# Changes to a minibinder against a Rhodobacterales CAP domain-containing protein

Target, a CAP domain-containing protein from Rhodobacterales: MRLTKSIVALALGSAILAGCNNTGSAPGPEEVRASVSVAPRAELVAAAIVNAQRKRMGLAELEYAPQVSGIARLFASEVSNQTSLSHQSASGAGPGDRLAAGGVQACTFAENIARGQTSPEDVVQSWMASPPHRANILNSRATQYGLGYDPEGQAWVLLLVKPC

Starting minibinder: QSEEILEEILEFITKNPSAIEAMIEELKEEVENSNSEKAKELADKLEELFEEGKSSGEFSEEWYKRFEKLLDALEKAIAKIQRR

This is the structural model for those sequences.
Amino acid sequence: MRLTKSIVALALGSAILAGCNNTGSAPGPEEVRASVSVAPRAELVAAAIVNAQRKRMGLAELEYAPQVSGIARLFASEVSNQTSLSHQSASGAGPGDRLAAGGVQACTFAENIARGQTSPEDVVQSWMASPPHRANILNSRATQYGLGYDPEGQAWVLLLVKPC
Amino acid sequence: QSEEILEEILEFITKNPSAIEAMIEELKEEVENSNSEKAKELADKLEELFEEGKSSGEFSEEWYKRFEKLLDALEKAIAKIQRR
């Protein structure tokens, strides 16, 4: 909430809110570092399948990036509660904003999200069956990944990055 | 296919041990403040088993069966802590 009662909704606070960029509203590096997986096996298996798909296409495997995974987990928690799936947080922060706010300087990034799949096999299969999501997984410039799964809302977030 | 997935998991673990190290560290942090001695013991055993695989240089199918069993037990223990 929300600073909203007296002020926020006020154009005034919007800057709120608004004077800060969307980056300023996204979780910072300490909050990201403190986030922990609630579904580590599902995340491990999904990452293994993603890298297997890349290997089949002759691409380098992605390295695990803990800070990127923390960013993905926090957004997966938000995706669980979205009315419609969106790469934008409620504050308007896109994946690049969330990466920057979380202390990750990415020169290339991509994001896949999904909701409703309860197994890592299903989510990666769904992404691979979708041309734009498959293109993200097979992005040859990416070198690291982060992955978050929120079992409460069955929400998945995969971030693929090349750090600067 | 289950066998294909197992092979993919083993290859991932072999090539990305830091991902497993980070996962274990996170699980240990989650249980550190709990009242569950069982969860703490499972986390310690999980870490010990991973260190055995690293030291031997071999993450075999038999190793993973033991690892998966410990990991599943630990996740269930954590879920009980979080529900109550």
């Amino acid at each position: 909430m929300r600073l909203t009662k007296s002020i926020v909704a006020l154009a005034l606070g919007s800057a709120i809110l608004a004077g800060c960029n969307n980056t300023g509203s996204a979780p910072g590096p300490e909050e990201v570092r403190a986030s922990v997986s609630v579904a580590p096996r599902a995340e491990l298996v999904a990452a293994a399948i993603v890298n297997a798909q890349r290997k089949r296409m002759g691409l380098a495997e992605l390295e695990y990036a803990p800070q990127v995974s923390g960013i993905a987990r926090l957004f997966a928690s938000e995706v669980s509660n979205q009315t419609s799936l969106s790469h934008q947080s409620a504050s308007g922060a896109g994946p690049g904003d969330r990466l920057a706010a979380g202390g990750v300087q990415a020169c290339t990034f991509a994001e896949n999200i999904a909701r409703g799949q309860t197994s890592p096999e299903d989510v990666v299969q769904s992404w691979m069956a979708s041309p734009p999501h498959r293109a993200n997984i097979l992005n040859s410039r990416a070198t690291q990944y982060g992955l978050g799964y929120d079992p409460e809302g069955q929400a998945w977030v995969l971030l693929l990055v090349k750090p600067c | 296919q289950s066998e294909e997935i197992l092979e993919e998991i083993l290859e991932f673990i072999t090539k990305n041990p830091s991902a497993i190290e980070a996962m274990i560290e996170e699980l240990k942090e989650e249980v550190e403040n709990s009242n569950s001695e069982k969860a703490k013991e499972l986390a310690d055993k999980l870490e010990e088993l991973f260190e055995e695989g690293k030291s031997s240089g071999e993450f075999s199918e038999e190793w993973y069966k033991r690892f998966e069993k410990l990991l599943d037990a630990l996740e269930k223990a954590i879920a009980k802590i979080q529900r109550r």

Every structure and binding effect described here comes from computational prediction, not measurement.

## Ile9→Ala + Glu26→Arg

The starting design is the first reference for comparison. Its Ile9, in helix 1, touches target Val45; Glu26, in helix 2, touches target Val36 and pairs with target Arg73. The mutant is predicted to bind far worse than the reference. No reliable complex emerges. Alanine may supply too little hydrophobic surface, and arginine may repel Arg73.

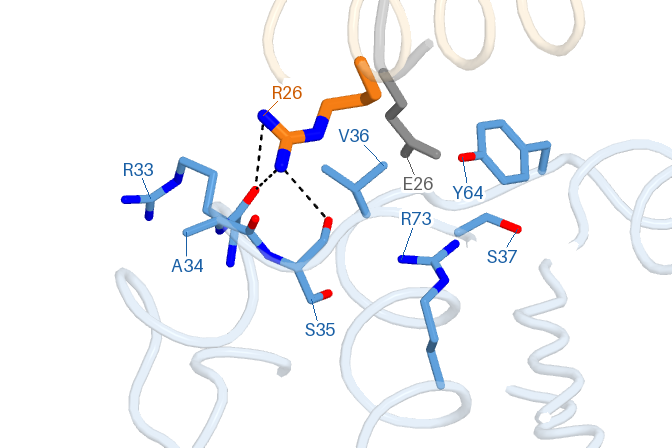
Glu26→Arg near target Val36 and Arg73, with the old side chain gray, the new one orange and target residues blue. Dashes in these pictures mark polar contacts in a single prediction; the description keeps to bonds found in a majority of the models.

## Glu8→Gln + Phe12→Leu + Leu27→Phe

Binder Glu8 touches target Ala52 and forms a salt bridge with Arg56. Phe12 lies against target Leu44, Ala47, Ala48 and Tyr145, and Leu27 against Pro40. Predicted binding goes down. Leu12 and Phe27 keep those partners, but the binder shifts: Gln8 hydrogen-bonds to target Glu61, and binder Glu11 loses target Lys55. The lost charge pairs may contribute.

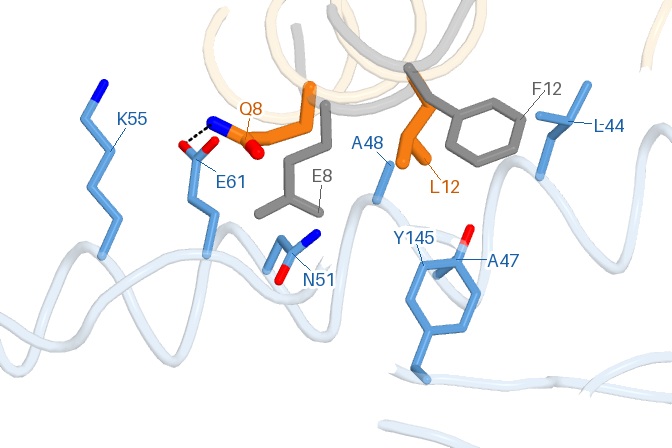
Phe12→Leu and Glu8→Gln near target Leu44, Ala48 and Glu61, with the old binder superimposed on the new placement.

## Phe12→Val + Glu26→Asp

Binder Phe12 covers the hydrophobic patch around target Leu44, while Glu26 meets target Val36 and Arg73. These changes push predicted binding downward. Val12 only grazes the target, and Asp26 keeps Val36 but loses Arg73. Valine is probably too short to replace the aromatic ring.

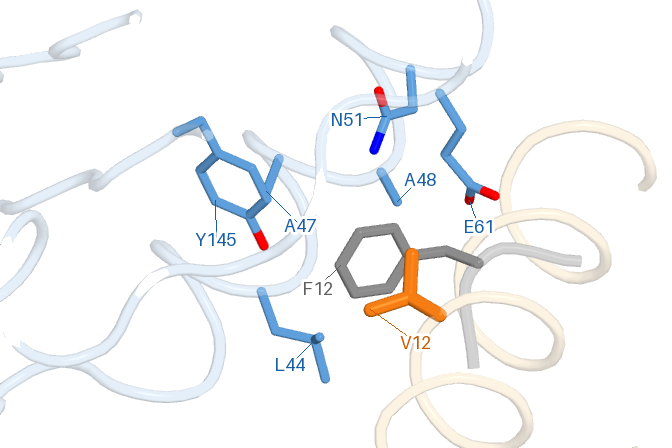
Phe12→Val near target Leu44, Ala47, Ala48 and Tyr145.

## Ile9→Leu + Glu30→Ile + Glu75→Leu

Binder Ile9 touches target Val45, and Glu30 brushes Val36. Glu75, in helix 4, rests on target Pro40 and Arg41 and hydrogen-bonds to the latter's backbone. The modelled mutant looks like a much worse binder. Leu9 reaches target Leu44, Val45 and Ala48, but Ile30 and Leu75 make no lasting contact. Leucine's side chain cannot accept a hydrogen bond, a plausible cost at position 75.

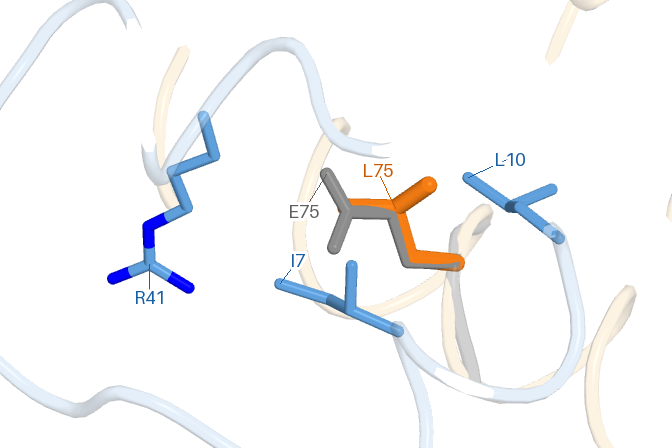
Glu75→Leu near target Ile7, Leu10 and Arg41, with the old binder superimposed on the new placement.

## Ile5→Asn + Glu11→Ser + Phe12→Val

In helix 1, Ile5 touches target Ile49 and Glu121, Glu11 pairs with target Lys55, and Phe12 covers the Leu44 patch. Computed binding falls steeply, and the binder cannot be placed with confidence. Removing hydrophobic surface and a charge together probably leaves this helix too little grip.

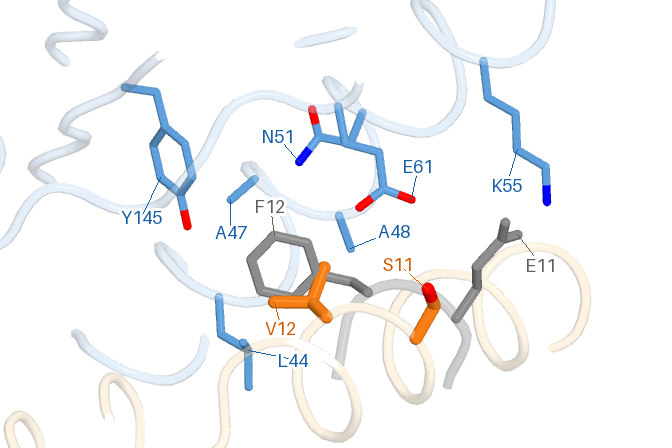
Phe12→Val and Glu11→Ser near target Leu44, Lys55 and Tyr145.

## Ile20→Met + Tyr64→Glu + Glu68→Trp

Binder Ile20 touches target Leu44. In helix 4, the binder's Tyr64 skims target Arg41, and Glu68 forms a salt bridge with it. The changes lower predicted binding. Met20 retains Leu44, but neither Glu64 nor Trp68 holds the target. Losing the Arg41 pairing may matter, although helix 1 also loses contacts.

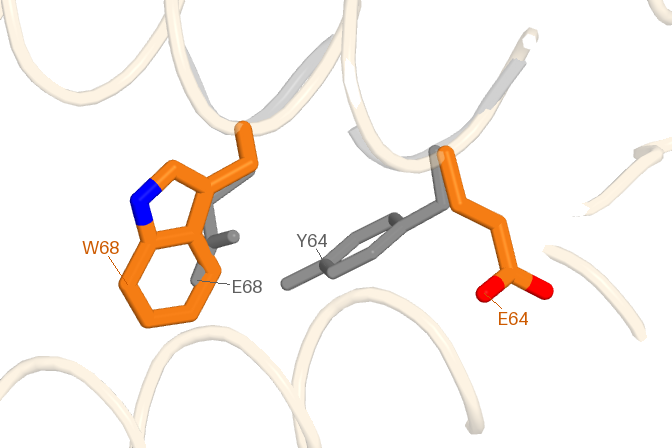
Glu68→Trp and Tyr64→Glu, with the old binder superimposed on the new placement and no target residue close enough to draw.

## Glu11→Arg + Glu68→Tyr

Binder Glu11 pairs with target Lys55 but sits near the like-charged Glu61; Glu68 pairs with target Arg41. The mutant is expected to bind less well than the reference. Arg11 bridges to Glu61 but now faces Lys55, apparently trading one repulsion for another. Tyr68 touches Arg41 without offering it a countercharge.

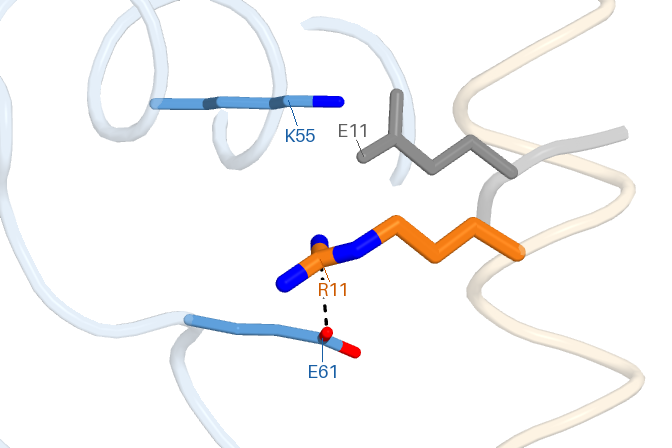
Glu11→Arg near target Lys55 and Glu61.

## Glu30→Met + Asp72→Asn + Glu75→Ile

Binder Glu30 lightly contacts target Val36, while Asp72 and Glu75 engage the side chain and backbone of target Arg41, respectively. Predicted binding drops sharply, with no dependable arrangement of the partners. All three changes remove negative charge, which likely matters most beside Arg41.

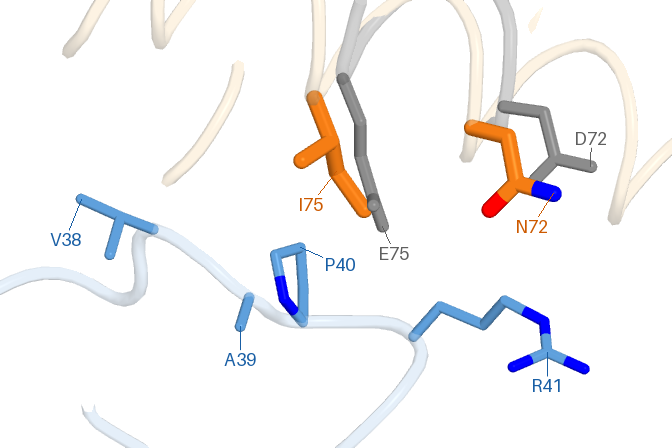
Glu75→Ile and Asp72→Asn near target Pro40 and Arg41.

## Glu4→Asp + Ile9→Ala + Glu11→Asp

Binder Glu4 and Glu11 pair with target Arg56 and Lys55, and Ile9 touches target Val45. Shortening all three sends predicted binding far downward, leaving the complex uncertain. Aspartate preserves charge with less reach, but Ala9 also appears in the first mutant and could be responsible instead.

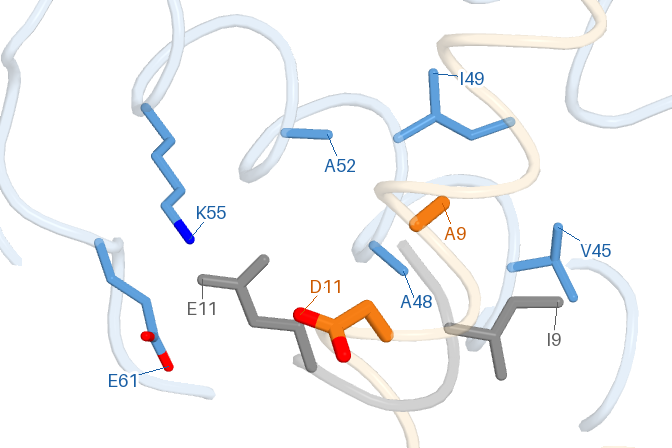
Ile9→Ala and Glu11→Asp near target Val45, Ala48 and Lys55.

## Glu26→Asp + Arg84→Gln

Binder Glu26 meets target Val36 and Arg73; the C-terminal Arg84 has no stable target partner. This mutant is predicted to bind far better and becomes the reference, carrying both changes forward.

Asp26 keeps only Val36, and Gln84 remains unengaged. The binder shifts so that Glu8 leaves target Arg56 for Lys55 and touches Ala48 and Asn51. These contacts do not readily explain the gain, though removing a positive charge may suit a site rich in arginine and lysine. Asp26 also accompanied Val12 earlier, which points to the valine as that mutant's liability.

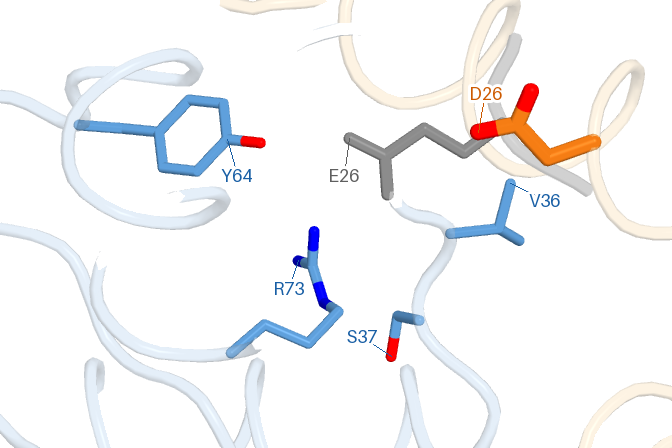
Glu26→Asp near target Val36 and Arg73.

## Glu8→Arg + Ile9→Trp + Phe12→Met

In the new reference, Glu8 pairs with target Lys55, Ile9 touches target Leu44 and Ala48, and Phe12 touches target Leu44 and Tyr64. Predicted binding declines greatly, and no convincing complex forms. Arginine may repel Lys55, while tryptophan may be too bulky against the target helix.

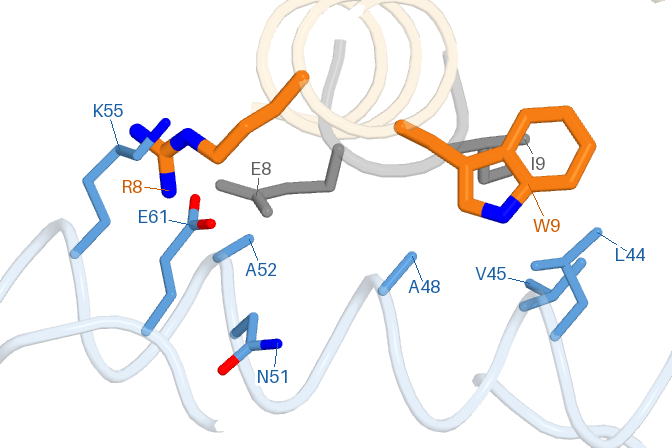
Glu8→Arg and Ile9→Trp near target Leu44, Ala48 and Lys55, with the mutant superimposed on the earlier design's placement.

## Ile13→Leu + Ile78→Ala

Neither Ile13, in helix 1, nor Ile78, in helix 4, consistently touches the target. The changes push computed binding far downward. Their replacements make no regular contact either; binder Asp26 loses target Val36, and Leu71 gains target Pro40. These small differences hardly explain the result, so disturbed packing within the binder is a possibility.

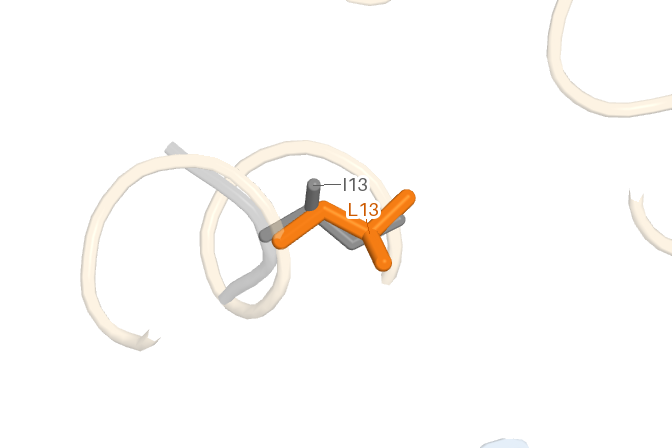
Ile13→Leu, with no target residue close enough to draw.

## Glu4→Tyr + Leu71→Glu + Glu75→Leu

Binder Glu4 pairs with target Arg56, Leu71 lies against target Arg41, and Glu75 hydrogen-bonds to that arginine's backbone. The mutant looks much weaker in the prediction, which finds no trustworthy placement. Tyr4 and Leu75 cannot reproduce the acids' interactions, and Glu71 may put charge where nonpolar packing is preferred.

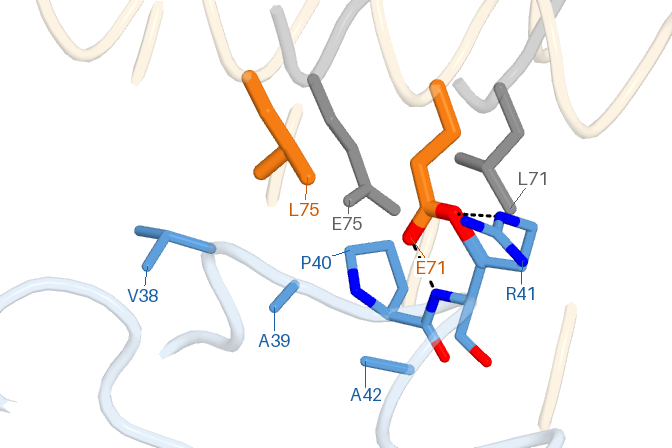
Glu75→Leu and Leu71→Glu near target Ala39, Pro40 and Arg41.

## Ile5→Val + Ile9→Val + Phe12→Val

Binder Ile5 touches target Ile49, Ile9 touches target Leu44 and Ala48, and Phe12 touches target Leu44 and Tyr64. Expected binding goes down substantially. The binder moves: Val5 keeps Ile49 and Val9 keeps Ala48, but Val12 meets target Asn51 and Ala52. None reaches Leu44. Valine's small size and modest helix propensity may both count against it.

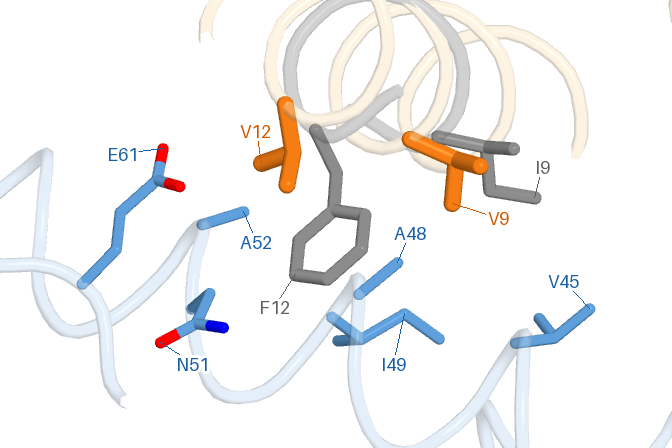
Phe12→Val and Ile9→Val near target Ala48, Asn51 and Ala52, with the old binder superimposed on the new placement.

## Asn16→Gln + Lys54→Arg + Arg83→Ala

Binder Asn16 sits in the loop after helix 1, Lys54 in helix 3 and Arg83 at the end of helix 4; none holds a persistent target contact. These changes push predicted binding upward, and all three pass into the new reference.

Gln16 hydrogen-bonds to the backbone of target Leu62 and Tyr64, while Arg54 and Ala83 stay unengaged. The binder shifts, returning Glu8 to target Arg56 and Glu11 to target Lys55. Glutamine's extra methylene plausibly brings its amide within reach of the backbone, although its contribution is not isolated.

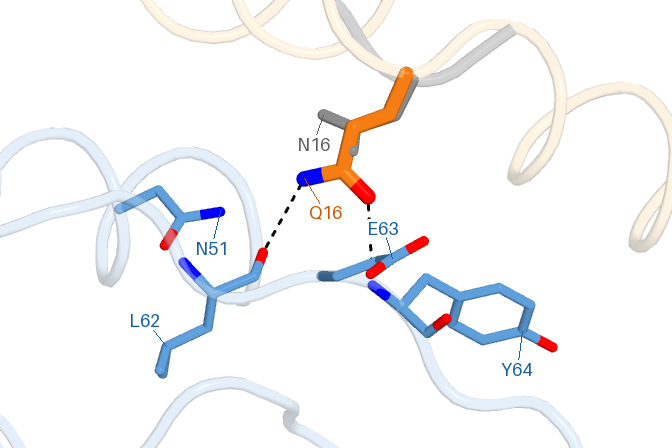
Asn16→Gln near target Leu62, Glu63 and Tyr64, with the old binder superimposed on the new placement.

## Leu27→Tyr + Glu75→Ile

Binder Leu27 touches target Pro40; Glu75 touches target Ala39 and Pro40 and bonds to the Arg41 backbone. The mutant is modelled as a far worse binder than the reference. Tyr27 keeps Pro40 and adds a hydrogen bond to the backbone of target Ser37, whereas Ile75 touches only target Val38. The new bond seemingly cannot repay the loss at position 75.

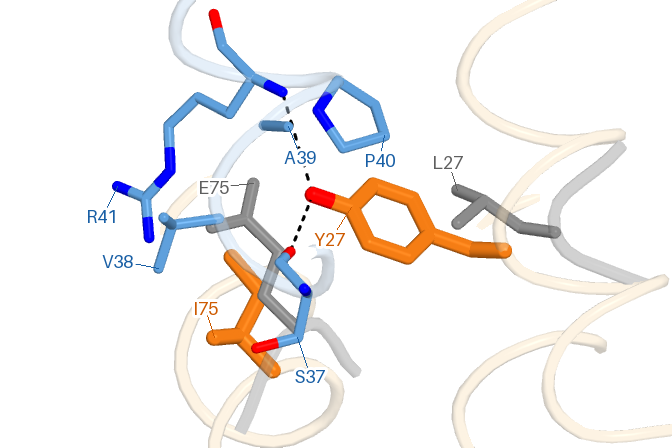
Glu75→Ile and Leu27→Tyr near target Ser37, Val38, Pro40 and Arg41.

## Glu4→Asn + Glu11→Arg + Glu68→Arg

Binder Glu4, Glu11 and Glu68 form salt bridges with target Arg56, Lys55 and Arg41, respectively. Predicted binding plunges, and the binder's position is unresolved. Neutralizing one charge and reversing the others probably turns attraction into repulsion at both ends of the site.

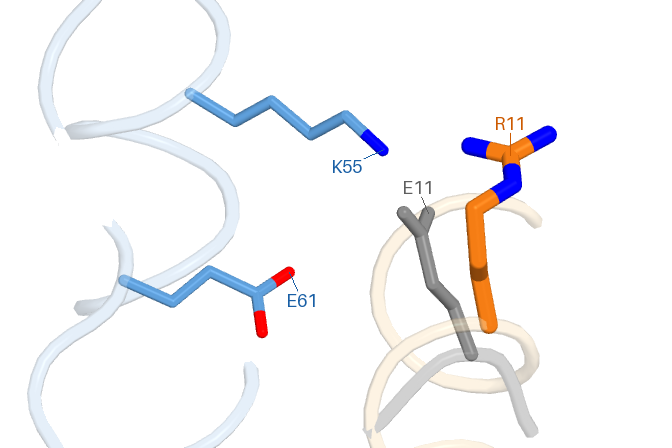
Glu11→Arg near target Lys55 and Glu61.

## Glu4→Met + Phe12→Met + Leu71→Ile

Binder Glu4 pairs with target Arg56, Phe12 covers target Leu44, Ala47, Ala48 and Tyr145, and Leu71 touches target Pro40 and Arg41. The changes drive computed binding far downward. Ile71 keeps its partners, but Met12 loses Leu44, Met4 leaves the target, and binder Glu8 also releases Arg56. A looser helix 1 is the likely cause.

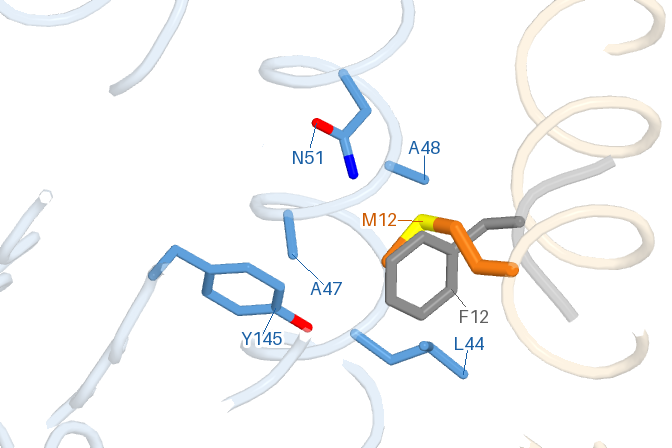
Phe12→Met near target Leu44, Ala47, Ala48 and Tyr145.

## What the target asks of a binder

The best design carries Asn16→Gln + Glu26→Asp + Lys54→Arg + Arg83→Ala + Arg84→Gln. It is predicted to bind far better than the starting design, with a confidently modelled interface.

Final minibinder: QSEEILEEILEFITKQPSAIEAMIEDLKEEVENSNSEKAKELADKLEELFEEGRSSGEFSEEWYKRFEKLLDALEKAIAKIQAQ

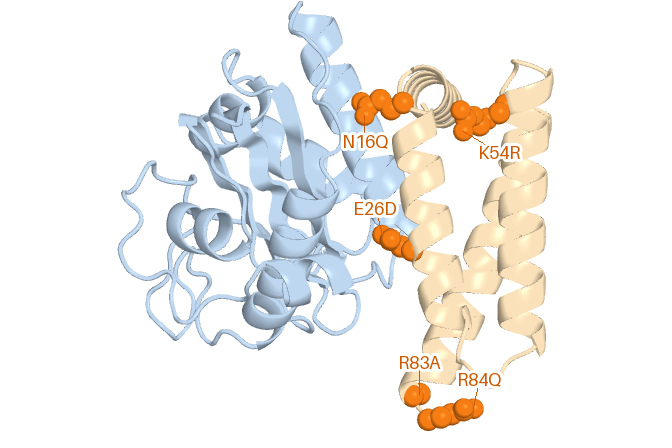
The final complex, with the target pale blue, the binder pale orange and side chains that differ from the start as orange spheres.

Because every mutant combines changes, individual preferences remain inferences. At the center, the predictions favor substantial hydrophobic side chains: binder Phe12 over target Leu44, Ala47, Ala48 and Tyr145, Ile9 against Val45, and Ile13 and Ile20 against Leu44. Binder Met23, Leu27 and Leu71 gather around target Pro40.

On either side, they favor acids: binder Glu4 and Glu8 for target Arg56, Glu11 for Lys55, and Glu68 and Asp72 for Arg41. Target backbone offers further anchors, with binder Glu75 bonding to Arg41 and Gln16 to Leu62 and Tyr64. Binder Asp26 beside target Val36 and neutral residues at positions 83 and 84 accompany the predicted gains, for less certain reasons.

The predictions argue against shrinking Ile9 or Phe12, neutralizing or reversing the acids that face the target's basic residues, and making position 75 hydrophobic. They also suggest caution with hydrophobic residues such as binder Ile78, which may support the fold without touching the target.